A phenylalanine in a strand of the target, an ASCH domain-containing protein from Methylobacteriaceae, was the most distinctive residue of this site. The starting design, an 86-residue minibinder, paired its first strand with that strand and laid a helix over the ring. All structures and binding effects here were computed, and none has been tested experimentally.

Target sequence: MVAYSFKARFAAPIVDRIKPHTLRNRRKRHARPGETLQLYTGMRTRHCRLIGTATCDRLQAISIDFTSSEPIWLCEVRHPEPSVFHEFGVSVPVTAPEAFAISDGFESLEDMARFWRDEHDVSEWDGILIGWDVTTLVLPEPREVAA

Starting binder: QDDFGLEAIVHPRSANRARVGLYLEGPDGDLQQARPFDFRSSSETVEELLDELRRFFDRMIDAVAAEYAAGNDDFDLDELARRVLQ

Predicted structure:
Amino acid sequence: MVAYSFKARFAAPIVDRIKPHTLRNRRKRHARPGETLQLYTGMRTRHCRLIGTATCDRLQAISIDFTSSEPIWLCEVRHPEPSVFHEFGVSVPVTAPEAFAISDGFESLEDMARFWRDEHDVSEWDGILIGWDVTTLVLPEPREVAA
Amino acid sequence: QDDFGLEAIVHPRSANRARVGLYLEGPDGDLQQARPFDFRSSSETVEELLDELRRFFDRMIDAVAAEYAAGNDDFDLDELARRVLQ
């Protein structure tokens, strides 16, 4: 089971089953396909609230360059960690980068670019996409969510 | 046979240039990542470029294996990549 924290603006797209993934820095431990994700707002604060739980269904390496005409590139990650396998992956472009930005919970590709510039001070970034099956999303009871 | 894992994520930019990310998981599970870098070649097609990158990747595997075999487990992946590119 792996927990991920989100800014408040992304809670509604997750609840509405629009947002099926999150983009994170590489680290020793991310969710693997089949594992349960716990999706929170305000994790590690007094106002921590569970958005819901879902089953991880994919891991992808992602490369972003908002200055490029093909700004988003994906590569499947087959053996996340730990592994003794060597993997050579070739990224392929996302053919509909506006739709990708909307699925990530933004209003547009421009909104996503602005967010990355403001939050990470970058126009290029490499990381991991952790995706979930939105049909497995389980929401807490409304009264518990409101508390 | 290796007790480490090396991953390359290659983003072709043209027929003779690619952005390369290298990611190493050591025998104890520790992670090291090289700064993304530009790989340049005299290739005339993306296919040729990727063939060169696969050979570079194989050389990196051998270089990492050689470091561990020599008892060096604190090498810098960035520095090693630069040596292999020479």
């Amino acid at each position: 089971m792996v927990a991920y924290s989100f800014k408040a603006r992304f809670a509604a797209p997750i609840v509405d089953r629009i947002k099926p993934h999150t983009l994170r820095n590489r680290r020793k431990r991310h969710a693997r396909p089949g594992e349960t994700l716990q999706l929170y707002t305000g994790m590690r604060t007094r106002h921590c609230r569970l958005i819901g739980t879902a089953t991880c269904d994919r891991l992808q390496a992602i490369s972003i360059d908002f200055t490029s005409s093909e700004p988003i590139w994906l590569c499947e990650v087959r053996h996340p960690e730990p592994s003794v396998f060597h993997e050579f992956g070739v990224s392929v472009p996302v053919t509909a980068p506006e739709a990708f930005a909307i699925s990530d919970g933004f209003e547009s590709l421009e909104d996503m670019a602005r967010f990355w510039r403001d939050e990470h001070d970058v126009s290029e970034w490499d990381g991991i996409l952790i995706g979930w099956d939105v049909t497995t999303l389980v929401l807490p009871e409304p009264r518990e969510v409101a508390a | 046979q290796d007790d480490f894992g090396l991953e390359a994520i290659v983003h072709p930019r043209s027929a003779n240039r690619a952005r390369v990310g290298l990611y190493l998981e050591g025998p104890d599970g520790d992670l090291q990542q090289a700064r993304p870098f530009d790989f340049r070649s005299s290739s005339e097609t993306v296919e040729e470029l990727l063939d060169e990158l696969r050979r570079f990747f194989d050389r990196m595997i051998d270089a990492v294996a050689a470091e561990y075999a020599a008892g060096n487990d604190d090498f810098d992946l960035d520095e090693l990549a630069r040596r292999v590119l020479q």

Each variant was built on the best design so far, the incumbent, and compared with it. Changes were always in the binder, and the contact partners named for them belong to the target.

The first variant combined A8Q and H11N in the binder's first strand. A8 had paired its backbone with target E87 and G89, while H11 lay against W73 and hydrogen-bonded to it. In the model, the pair appeared to leave the binder much worse at binding. No reliable complex emerged, so neither change could be singled out.

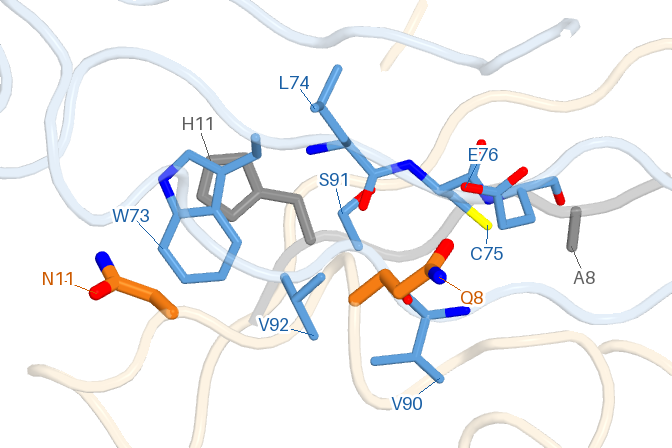
A8Q and H11N overlaid on the earlier pose near target W73, C75 and V90, with old side chains gray, new ones orange and target residues blue. The close-ups each come from a single predicted structure, whose polar contacts are dashed; only those that persist from model to model count as bonds in the text.

R54T and I61R changed the helix, where R54 had rested on target F88 and I61 on H86. With these in place, the binder was predicted to underperform the incumbent. R61 still reached H86, but T54 only grazed F88, so a shorter side chain may have left the ring less covered.

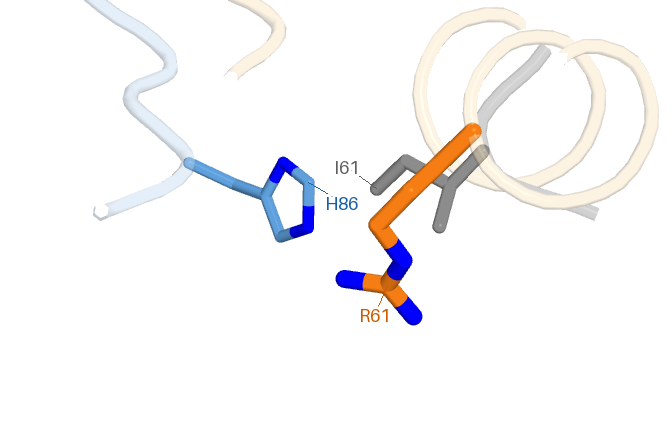
I61R beside target H86.

G21F and Q33R, in the second and third strands, replaced residues with no steady target contact. Checked in silico, the pair looked like an upgrade and became the incumbent. F21 settled against target S63 and D126, and R33 formed a salt bridge with D126. Binder Y23 also gained a hydrogen bond to D126, while R19 lost its bridge there. Added surface and a well-placed positive charge could both have helped.

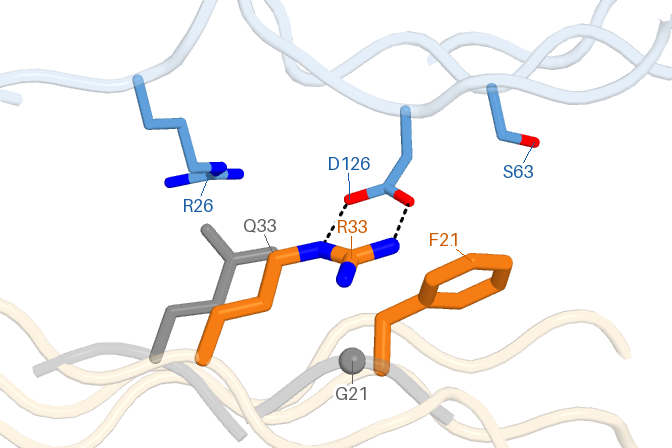
G21F and Q33R with target R26, S63 and D126.

V10L came with G26I. V10 had touched target F88 and V90 and paired its backbone with G89 and S91, whereas G26 had no steady partner. Modeled binding came out much worse, and no trustworthy pose was found. Leucine may have fitted the paired strand less well than beta-branched valine, or losing glycine may have strained the fold.

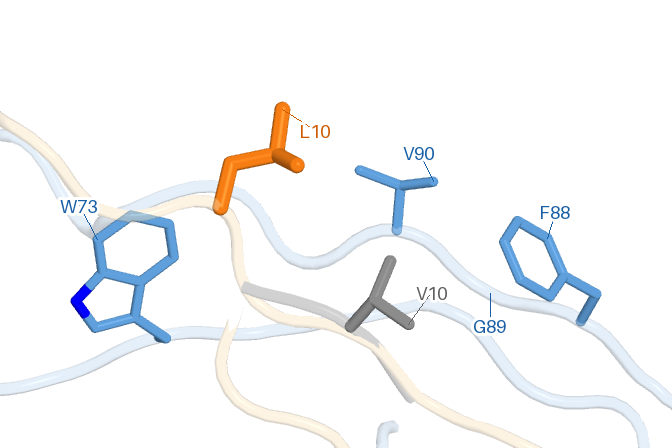
V10L overlaid on the earlier pose near target F88, G89 and V90.

L50I and L53W changed helix leucines that had leaned on target V90 and F88, respectively. This variant was predicted to fall far short of the incumbent. I50 touched both residues and W53 stayed on F88, but binder V10 lost V90. The new shapes may have crowded a snug hydrophobic cluster.

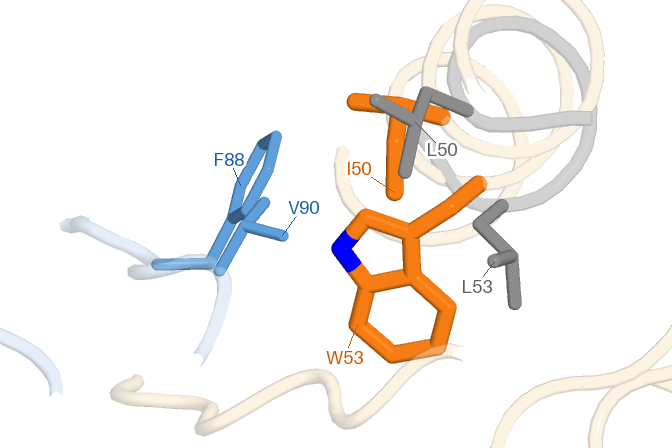
L50I and L53W with target F88 and V90.

F21H was paired with G26H. F21 had covered target S63 and D126, and G26 had no steady contact. In silico this looked like a wash, and the incumbent stayed. H21 kept D126 but not S63, H26 found no partner, and binder R13 picked up W73. Position 21 apparently tolerated a smaller, more polar ring.

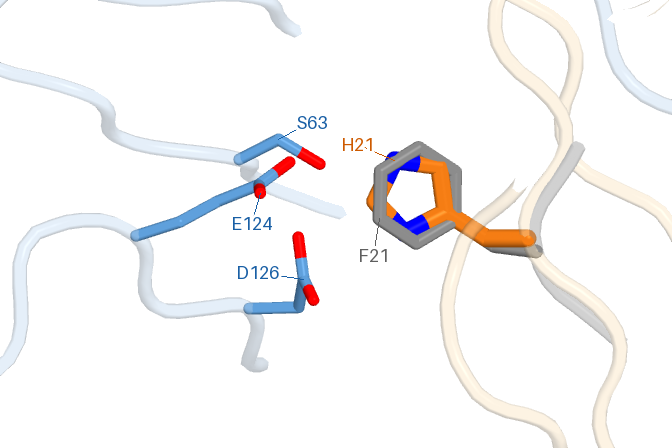
F21H with target S63, E124 and D126.

G5W and Y23G came next. G5 had shared a backbone hydrogen bond with target S83, and Y23 had lain against R26 while hydrogen-bonding to D126. The model left this binder much worse at binding. W5 reached H79, P80 and the F85 backbone, but G23 made no steady contact, and neighboring interactions with S63 and E124 disappeared. Losing the tyrosine was a plausible cause, since glycine also tends to destabilize strands.

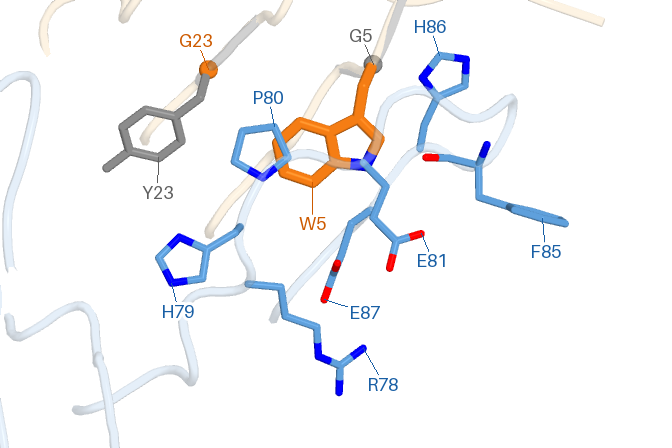
G5W and Y23G near target H79, P80 and F85, with the old binder overlaid on the new pose.

H11P and F21L replaced two rings. H11 had hydrogen-bonded to target S63 and S91 and touched W73, while F21 sat on S63 and D126. The variant was predicted to underperform badly, and it could not be placed with confidence. Proline lacks a backbone NH and may have distorted the pairing strand, though the leucine could have contributed.

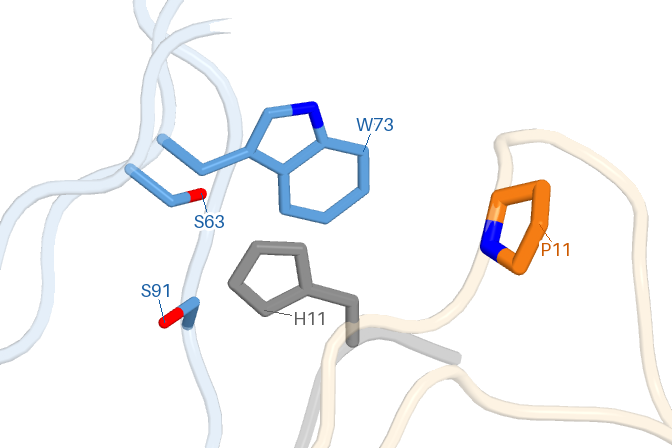
H11P overlaid on the earlier pose near target S63, W73 and S91.

A8Q returned, this time with D76S. A8 had offered only backbone bonds to target E87 and G89, and D76, in a loop, had no steady contact. Computationally this was an upgrade, and both changes were kept. Q8 preserved the pairing and added side-chain contact with F88, although binder H11 lost its bond to S63. S76 stayed clear of the target, making the extra cover on F88 the likelier, if unproven, explanation.

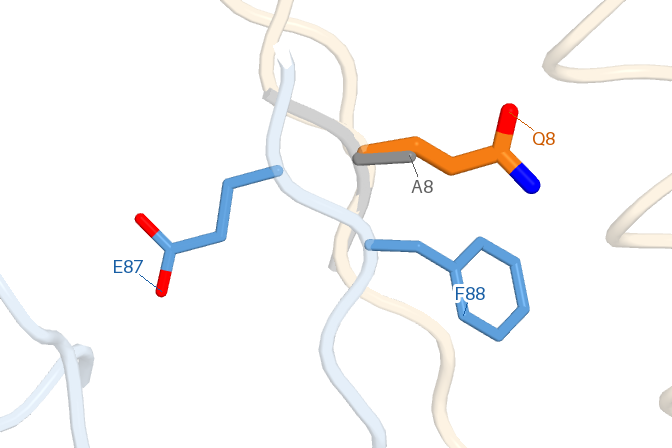
A8Q with target E87 and F88.

H11N was then combined with D28S. H11 had rested against target W73 and S91, and the loop residue D28 had just brushed K28. In the model, binding became much worse, with no dependable pose. Removing an acid near target K28 might have mattered, but the contacts did not settle it.

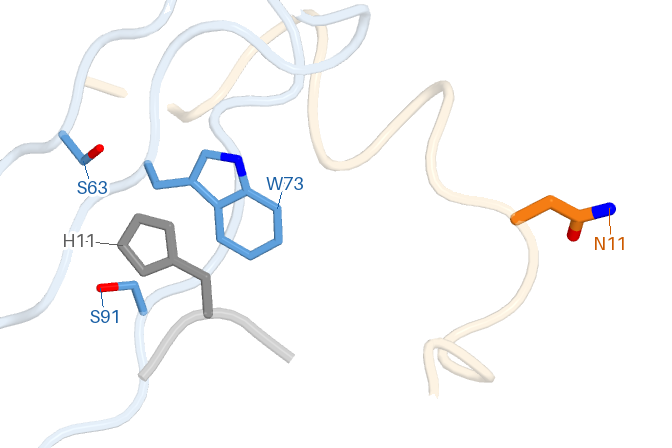
H11N overlaid on the earlier pose near target S63, W73 and S91.

Q8R and P36N changed a strand residue that had paired with target E87 and G89 and touched F88, and a loop proline that had skimmed D126. Predicted binding fell far below the incumbent's. R8 still touched F88 and N36 still skimmed D126, but the binder shifted, and its D2 and F4 let go of H86. The longer, charged arginine may have disturbed the strand's alignment.

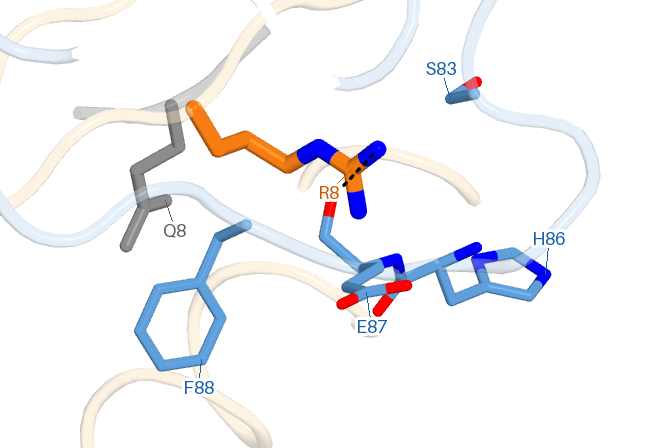
Q8R near target H86, E87 and F88, with the old binder overlaid on the new pose.

Another variant joined H11N to S41T. H11 had lain against target W73 and S91, and the loop residue S41 had no steady partner. Checked in silico, it looked like an upgrade and took over as incumbent. N11 hydrogen-bonded to S63 and S91 while still touching W73, and T41 made no steady contact. Binder L6 gained backbone pairing with F85, and Y23 settled against D126. A compact amide could suit those serines, but H11N had also been in two variants that fared badly, so any benefit apparently depended on the accompanying changes.

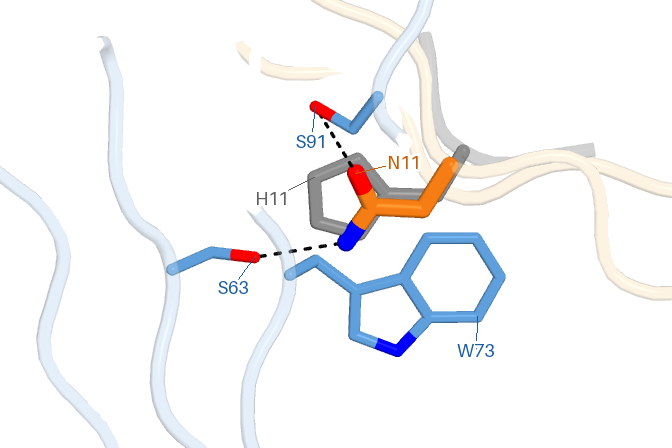
H11N with target S63, W73 and S91.

D28Q and R33Y replaced a loop residue that now had no steady contact and the arginine bridging to target D126. The modeled binder appeared much worse at binding. Q28 found no partner, Y33 lay against R26 in a shifted pose, and binder Y23 no longer rested on D126. Tyrosine probably could not make up for the lost charge pair.

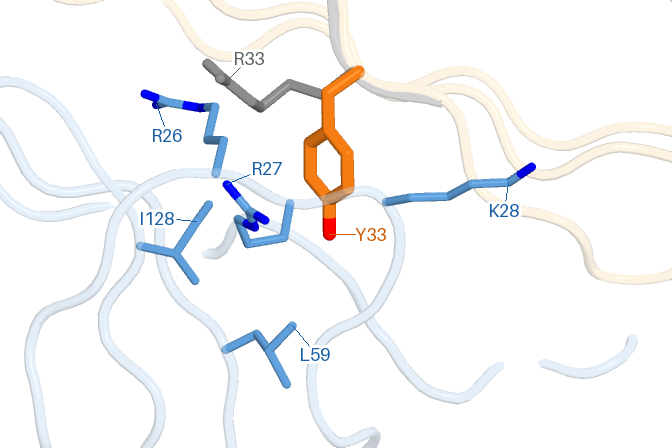
R33Y near target R26, R27 and K28, with the old binder overlaid on the new pose.

R13F and I61S changed residues that had touched target W73 and H86, respectively. With both in place, the binder was predicted to match the incumbent, which was retained. F13 stayed against W73, while S61 hardly reached H86. Either both positions were forgiving, or a gain offset a loss.

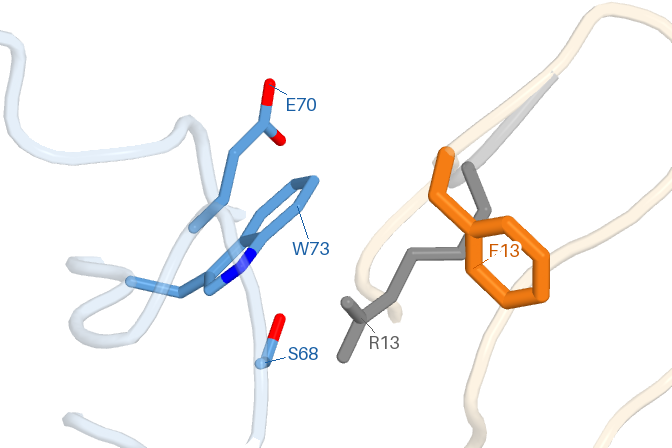
R13F with target S68, E70 and W73.

E25I came with R33N. E25 had only brushed target K28, and R33 had held the salt bridge to D126. The computed result was a large downgrade. Neither new residue made steady contact, and binder Y23 again stopped resting on D126. Two different replacements of R33 had now fared badly, pointing to the salt bridge, though neither was tested alone.

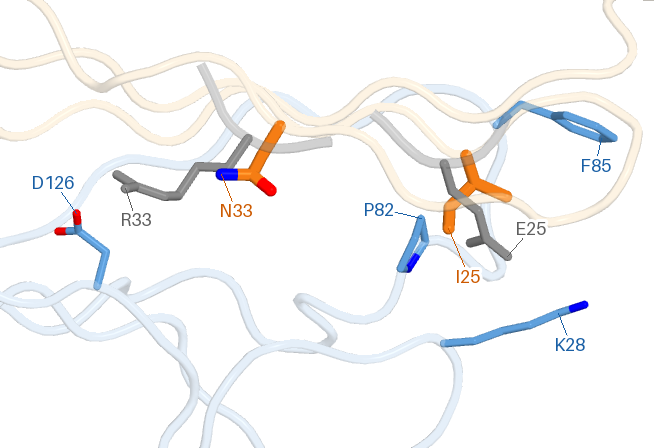
E25I and R33N with target K28, P82, F85 and D126.

I9L and L50F were both hydrophobic swaps. I9 had nestled against target A61, C75 and G89, and L50 against V90. In the model, they left the binder much worse at binding. Both new residues kept the same partners, so the contacts did not explain the drop; a poorer fit in shape was one possibility.

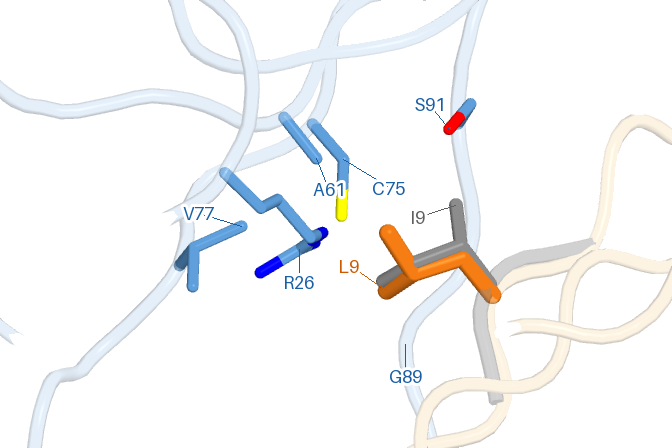
I9L with target A61, C75 and G89.

R13K and L50K put lysines where the binder had touched target W73 and V90. The variant was predicted to trail the incumbent by a wide margin. Both contacts persisted, although binder Y23 no longer lay against D126. A charge beside hydrophobic V90 seemed the likelier problem, given that position 13 had tolerated phenylalanine.

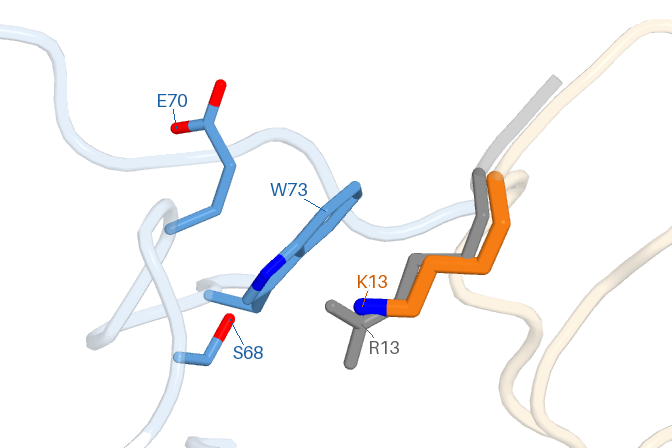
R13K with target S68, E70 and W73.

Q8D and V10S changed residues that had paired with the target strand and covered F88, with V10 also touching V90. In silico this was a large downgrade, and no convincing complex formed. Short polar side chains would cover that patch poorly, and aspartate both disfavors strands and could repel target E87.

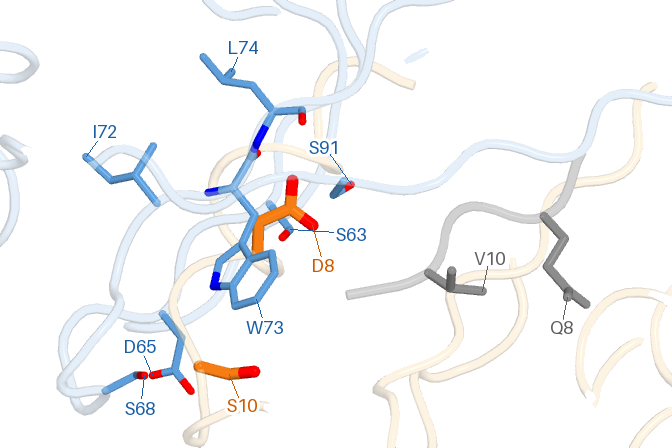
Q8D and V10S overlaid on the earlier pose near target S63, W73 and S91.

The best design overall was the variant that added H11N and S41T, carrying G21F, Q33R, A8Q and D76S from before. It was predicted to bind far better than the start, with a confidently modeled interface.

Final binder: QDDFGLEQIVNPRSANRARVFLYLEGPDGDLQRARPFDFRTSSETVEELLDELRRFFDRMIDAVAAEYAAGNDDFSLDELARRVLQ

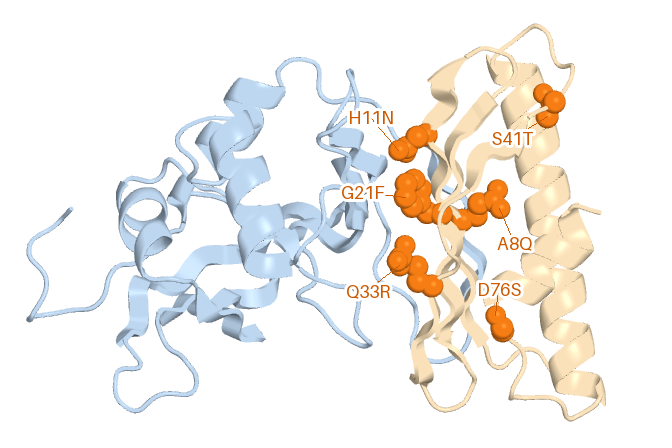
The final complex, with the target pale blue, the binder pale orange and side chains that differ from the start as orange spheres.

Because changes came in pairs, the preferences at single positions remained inferences. The predictions favored a binder strand paired with the target from F85 to S91, with glutamine at binder position 8 over F88, beta-branched I9 against A61 and C75, and V10 against F88 and V90. Binder N11 suited target S63 and S91, though only in some backgrounds. On the helix, they favored keeping L50 on target V90 and L53, R54 and F57 around F88. Around target D126, they favored a ring at binder position 21, tyrosine at 23 and a positive arginine at 33. Binder positions 13 and 61 looked more flexible. The things to avoid, by these models, were proline or charged replacements at positions 8 to 11, reshaped or charged side chains in the cluster around target F88 and V90, and losing the binder's Y23 or R33.